Interviewer: How does a nanobody grip a largely helical site where greasy side chains sit right beside charged ones? Our target is 50S ribosomal protein L28 from Cyanophyceae.

Target sequence: MKLKIIGKCGSLNQFVRKVKNSKGQIVLYPKVKGQRNPNNPRHWAWNLTWKDKVDDKFISRSTNVPPGRVSQVKAMILENLDISEIQAFLKR

Starting nanobody: EVQLLESGGGEVQPGGSLRLSCAASGFTFSTYSMSWYRQAPGKQREWVSVILDGGFTFYAESVKGRFTISRDNAKNTLYLQMSSLRAEDTAVYYCVRGWDLTVTMEDEGLKYWGQGTLVTVKP

The two are predicted to dock like this:
């Protein structure tokens, strides 16, 4: 089950990266022993997505969120902080 | 039982200062984000500031440079130092428990609010 936390300014998304190896097999990242735990952020990949308005068009943007910052970014999204504040937090 | 008790409100002249406190109990204070909200007469509740674990703080544009949020995890207390107060800062101020920053499971909405403390900035 994929978690998606939707705020007014952007969304925090939980996902798994699918990568084809040299043998043609689909490998899931990050690697996990056993079943992935929805409440363990290290078992998943995470990104922050938002839309910028550029010349009257909306352009989708995204950036990776390290697992150790997921809970903080969740709190910021749910309080509807501006994406610029969340990006500044992620750069620290 | 989660309890949030605000204090420190009152009347102050423009340009004055007040320090709000919020005593928290019934939960592990240090692992939660904590926020201040306010509601002026006839207006919707407005976010003022949030403090995360590790001491990261964020402010609404209208209070940047004038208000400072802080916390004392040993005393389970949240603070808001307000300076350079203006008439538009007149409101009931609410202490709000945010989210447990040690978990990732989604929780909808802000559920735990104090009863509020009134700040009045008078000419």

Designer: It has to cover the nonpolar surface while leaving the charges a partner or access to water. Every structure and binding effect here is computed, not measured. Numbering runs sequentially along each chain, not by an antibody scheme.

At the start, the binder's CDR2 loop lies against target Q72, M76, L81 and F89, while CDR3 reaches from target E79 to N39. Binder S35 and W47 hydrogen-bond to target E79, and binder K64 forms a salt bridge with target E85. Each trial is compared with the working design, which changes only when predicted binding gets stronger.

Interviewer: What does W99F do in CDR3?

Designer: Predicted binding is stronger, so F99 enters the working design. Tryptophan touches target A75, L78 and E79; the smaller phenylalanine keeps just the nonpolar pair. That alone doesn't explain the gain.

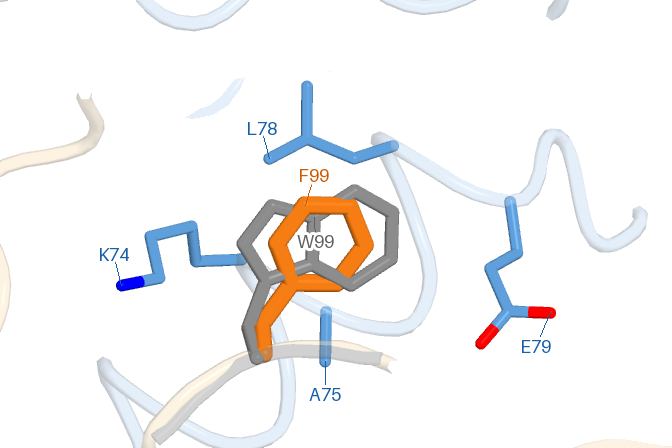
W99F beside target K74, A75, L78 and E79, with the old side chain gray, the new one orange and target residues blue. Only one of the repeated predictions is pictured each time, with dashes for its possible hydrogen bonds; the description keeps to bonds found in a majority of the models.

Interviewer: And F58P/E106D?

Designer: Together they strengthen predicted binding, and both are kept. In CDR2, proline stays against target L81 and E85 but gives up M76 and F89, while binder F56 picks up the M76 contact. In CDR3, the shorter aspartate loses a salt bridge to target K74. CDR2 may settle more comfortably, but neither replacement can be credited alone.

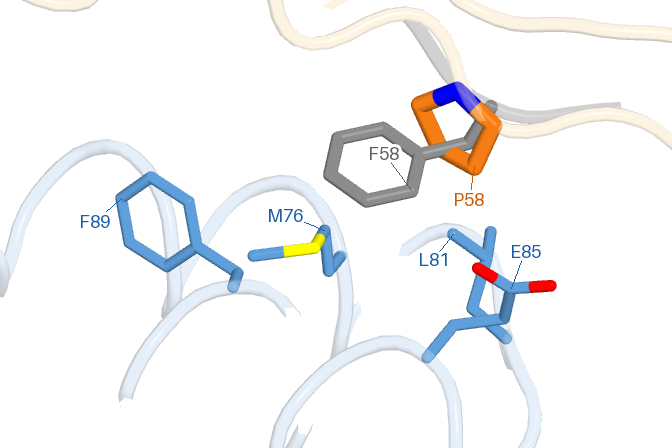
F58P with target M76, L81, E85 and F89.

Interviewer: What about F99W/L110V?

Designer: Predicted binding is far weaker. Tryptophan regains target E79, but shortening binder L110 removes its packing against that same residue. A new salt bridge from binder K111 to target E79 apparently fails to compensate.

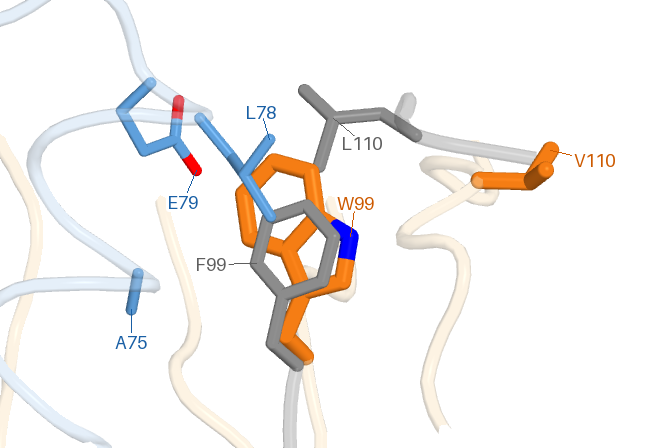
F99W/L110V with target A75, L78 and E79.

Interviewer: How does F56D/L101N fare?

Designer: It is predicted to bind much more weakly, with no reliable placement on the target. In the working design, F56 covers target M76, F89 and R92, and L101 rests on target Q72. Polar replacements probably cover these surfaces poorly, though their effects can't be separated.

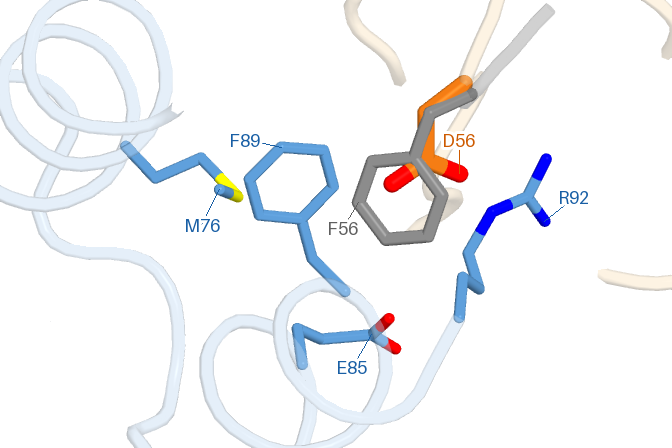
F56D, overlaid on the earlier design's pose, with target M76, E85, F89 and R92.

Interviewer: And F56Y/D106A?

Designer: Predicted binding is essentially unchanged, so neither is adopted. Tyrosine keeps a ring against target F89 and R92, trading the M76 contact for hydrogen bonds to target E85. Binder D106 only grazes target K74, so alanine has little to lose.

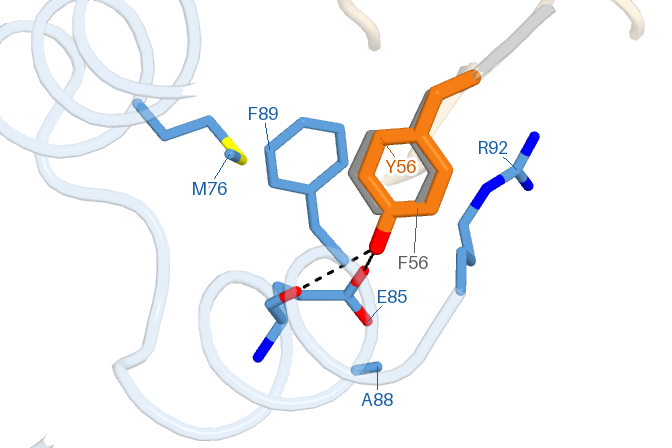
F56Y with target M76, E85, A88, F89 and R92.

Interviewer: What does F99W do by itself?

Designer: It leaves predicted binding about level, and F99 stays. Tryptophan again adds target E79 to A75 and L78, so phenylalanine's earlier advantage seems to depend on context. This also implicates L110V in the F99W/L110V loss.

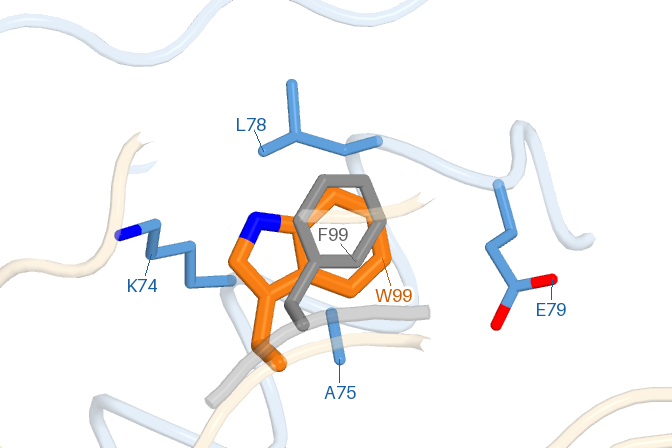
F99W with target K74, A75, L78 and E79.

Interviewer: What happens with L52Y/L101F?

Designer: Predicted binding becomes far weaker. Binder L52 normally sits on target M76, while binder L101 touches target Q72 and hydrogen-bonds through its backbone to S71. Aromatic rings may be too bulky there, but the modelled complex is too uncertain to tell.

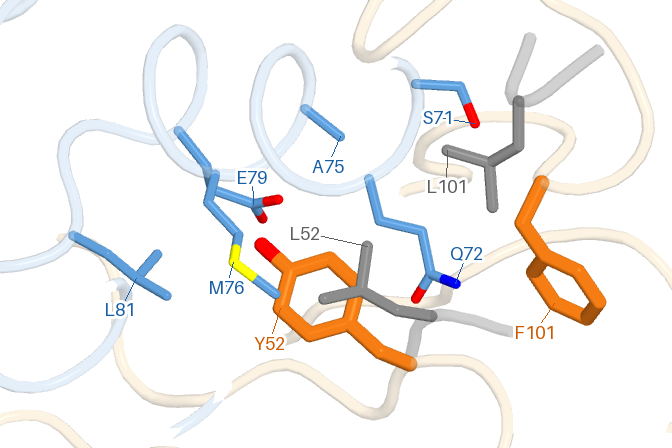
L52Y/L101F with target S71, Q72, A75, M76, E79 and L81.

Interviewer: And D100L/D106G, in CDR3?

Designer: Much weaker predicted binding. Both aspartates merely brush target K74; leucine adds little, and glycine makes no lasting contact. Elsewhere, binder L101 leaves target Q72 and binder M105 leaves target P38 and N39. Despite gains such as a salt bridge from binder D107 to target K74, the loop seems to rearrange unfavorably.

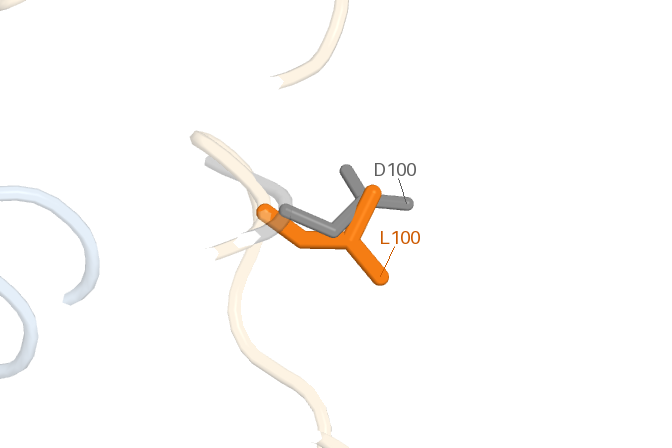
D100L, with no target residue near enough to draw.

Interviewer: How about V103G/T104P?

Designer: The pair gives stronger predicted binding and joins the working design. Glycine loses V103's backbone hydrogen bond to target K74, and proline gives up T104's packing on target P41 and W46. However, binder M105 now lies against target N39, P41, W46 and K74, with a new backbone-to-backbone hydrogen bond to N39. Flexible glycine beside rigid proline may shape a turn that seats the methionine.

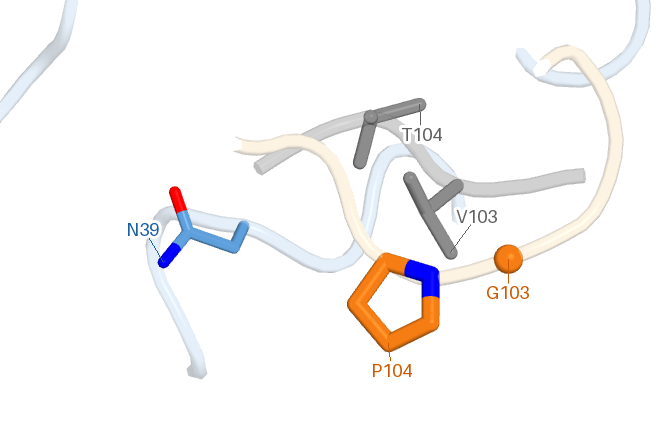
V103G/T104P near target N39, with the old binder overlaid on the new pose.

Interviewer: What comes of F56D/M105L?

Designer: Binding is predicted to be far weaker. Aspartate abandons target M76, F89 and R92 for a salt bridge with R69, the binder shifts, and its K64 loses target E85. Leucine retains most of methionine's contacts, making the lost ring the likelier cause, though this trial doesn't isolate it.

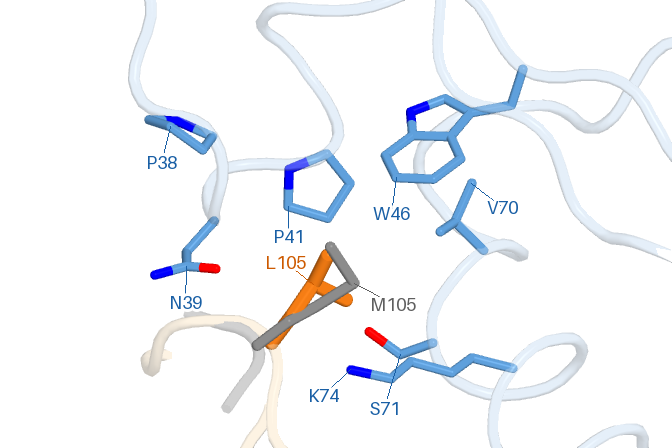
M105L with target N39, P41, W46, S71 and K74.

Interviewer: And F56L/L101T?

Designer: Predicted binding weakens sharply, and no dependable arrangement emerges. Leucine lacks the flat ring that meets target M76, F89 and R92, and threonine offers less nonpolar surface than L101 to target S71 and Q72. Either could matter.

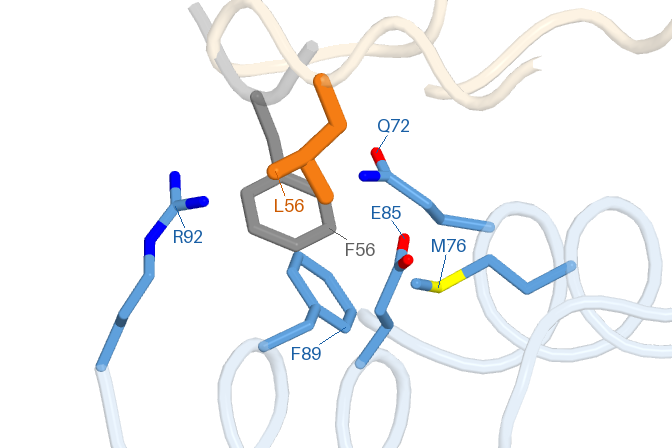
F56L with target Q72, M76, E85, F89 and R92.

Interviewer: What about S33Y/L52Q?

Designer: This variant has far weaker predicted binding and can't be placed with confidence. Binder S33, in CDR1, just skims target A75, and L52 covers target M76. Tyrosine might crowd the helix, or glutamine might suit the greasy methionine poorly.

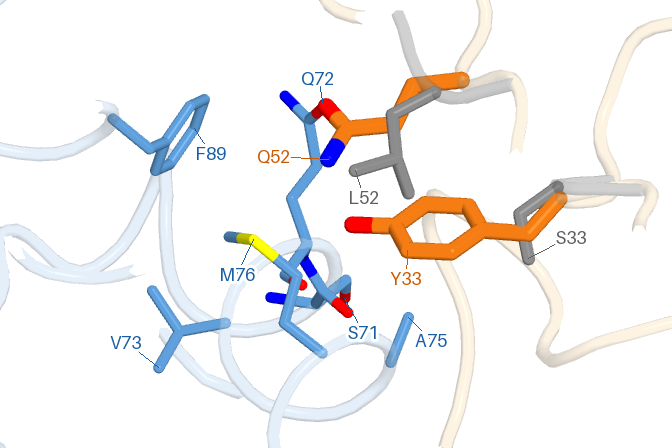
S33Y/L52Q, overlaid on the earlier design's pose, with target S71, Q72, V73, A75, M76 and F89.

Interviewer: And S33T/Y59F?

Designer: Predicted binding holds steady, so the working design stands. Before and after, position 33 scarcely meets target A75, and position 59 scarcely meets target E85. CDR3 exchanges some backbone hydrogen bonds without evident benefit.

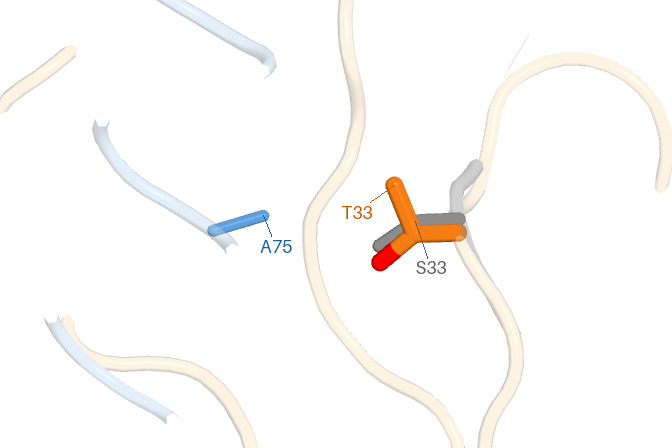
S33T beside target A75.

Interviewer: How does M105T/L110Y do?

Designer: Predicted binding is much weaker, with the binder's position unresolved. Threonine probably can't match methionine's reach toward target P41 and W46, while tyrosine may fit poorly where L110 meets target E79.

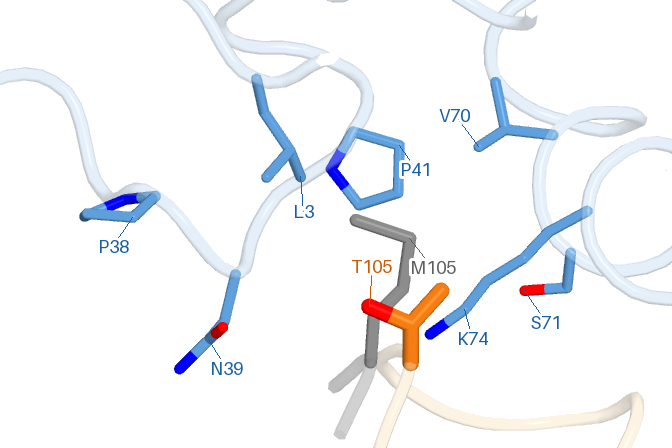
M105T with target L3, P38, N39, P41 and K74.

Interviewer: And M105S alone?

Designer: That single replacement makes predicted binding far weaker. Serine loses target P41, W46 and the backbone hydrogen bond to N39, keeping only glancing contact with N39 and K74. The long nonpolar side chain appears to anchor this loop.

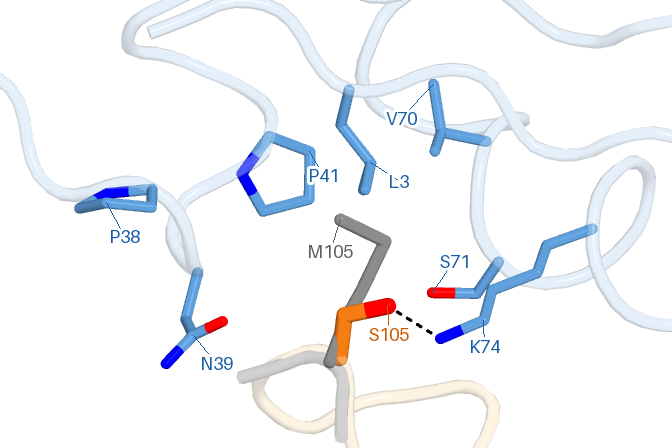
M105S with target L3, P38, N39, P41 and K74.

Interviewer: What does V50R/F99L give?

Designer: Far weaker predicted binding, without a trustworthy complex. Binder V50 lies against target E79. Arginine could pair with that charge, but may be too large for the space. Leucine also removes the ring resting on target K74, A75 and L78, so the cause is ambiguous.

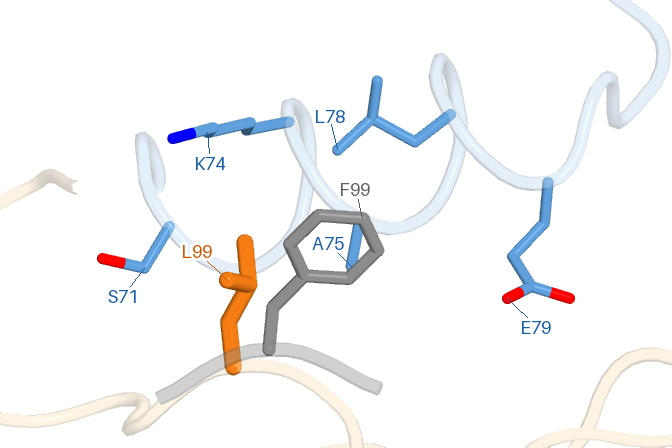
F99L with target S71, K74, A75, L78 and E79.

Interviewer: And F56E?

Designer: Predicted binding is far weaker, and no convincing pose remains. This isolates position 56. A carboxylate presumably can't replace the ring against target M76, F89 and R92, and nearby target E85 may repel it.

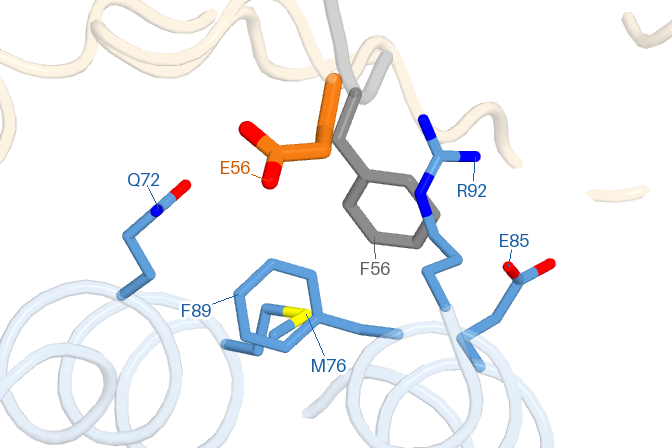
F56E, overlaid on the earlier design's pose, with target Q72, M76, E85, F89 and R92.

Interviewer: What about D53S, in CDR2?

Designer: It weakens predicted binding, though less drastically. Serine loses the backbone hydrogen bond that D53 makes with target Q72. Binder W47, F99 and L101 also lose some packing while CDR3 gains backbone hydrogen bonds, suggesting that aspartate helps position the wider interface.

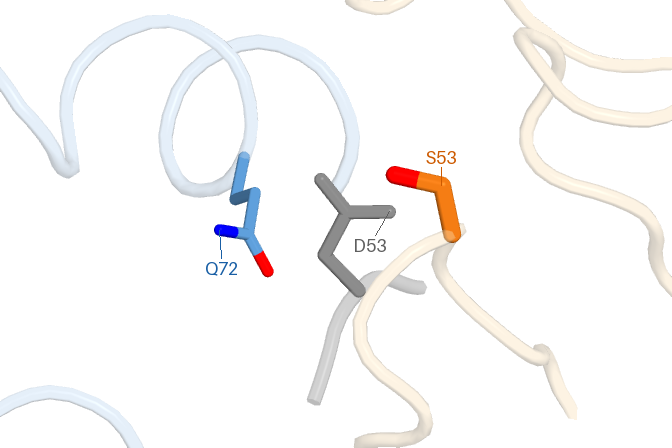
D53S beside target Q72.

Interviewer: Which design ranks highest overall?

Designer: The one carrying F58P/W99F/V103G/T104P/E106D, whose predicted binding is far stronger than the start's, with a confidently modelled interface.

Its sequence: EVQLLESGGGEVQPGGSLRLSCAASGFTFSTYSMSWYRQAPGKQREWVSVILDGGFTPYAESVKGRFTISRDNAKNTLYLQMSSLRAEDTAVYYCVRGFDLTGPMDDEGLKYWGQGTLVTVKP

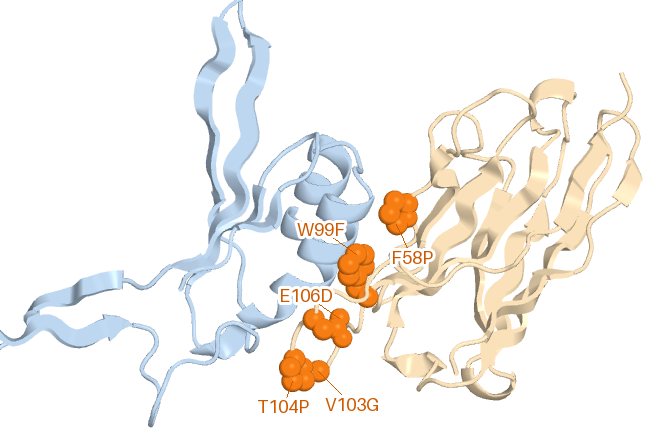
The whole final complex, with the target pale blue, the binder pale orange and side chains that differ from the start as orange spheres.

Interviewer: So what does this target want from a binder?

Designer: The predictions favor two anchors: an aromatic ring at binder position 56 against target M76, F89 and R92, and a long nonpolar side chain at 105, here methionine, against target N39, P41, W46 and K74. They also favor an aromatic at 99 over target A75 and L78, aspartate at 53 by target Q72, and glycine-proline at 103 and 104. Leucines at 52, 101 and 110 look worth keeping, as does P58 with D106, though that evidence comes from paired replacements.

The target's acids have partners in the model: binder S35 and Y37 for E79, and binder K64 for E85. The predictions argue against acidic residues at 56, small polar ones at 105, and giving up packing in exchange for a new salt bridge.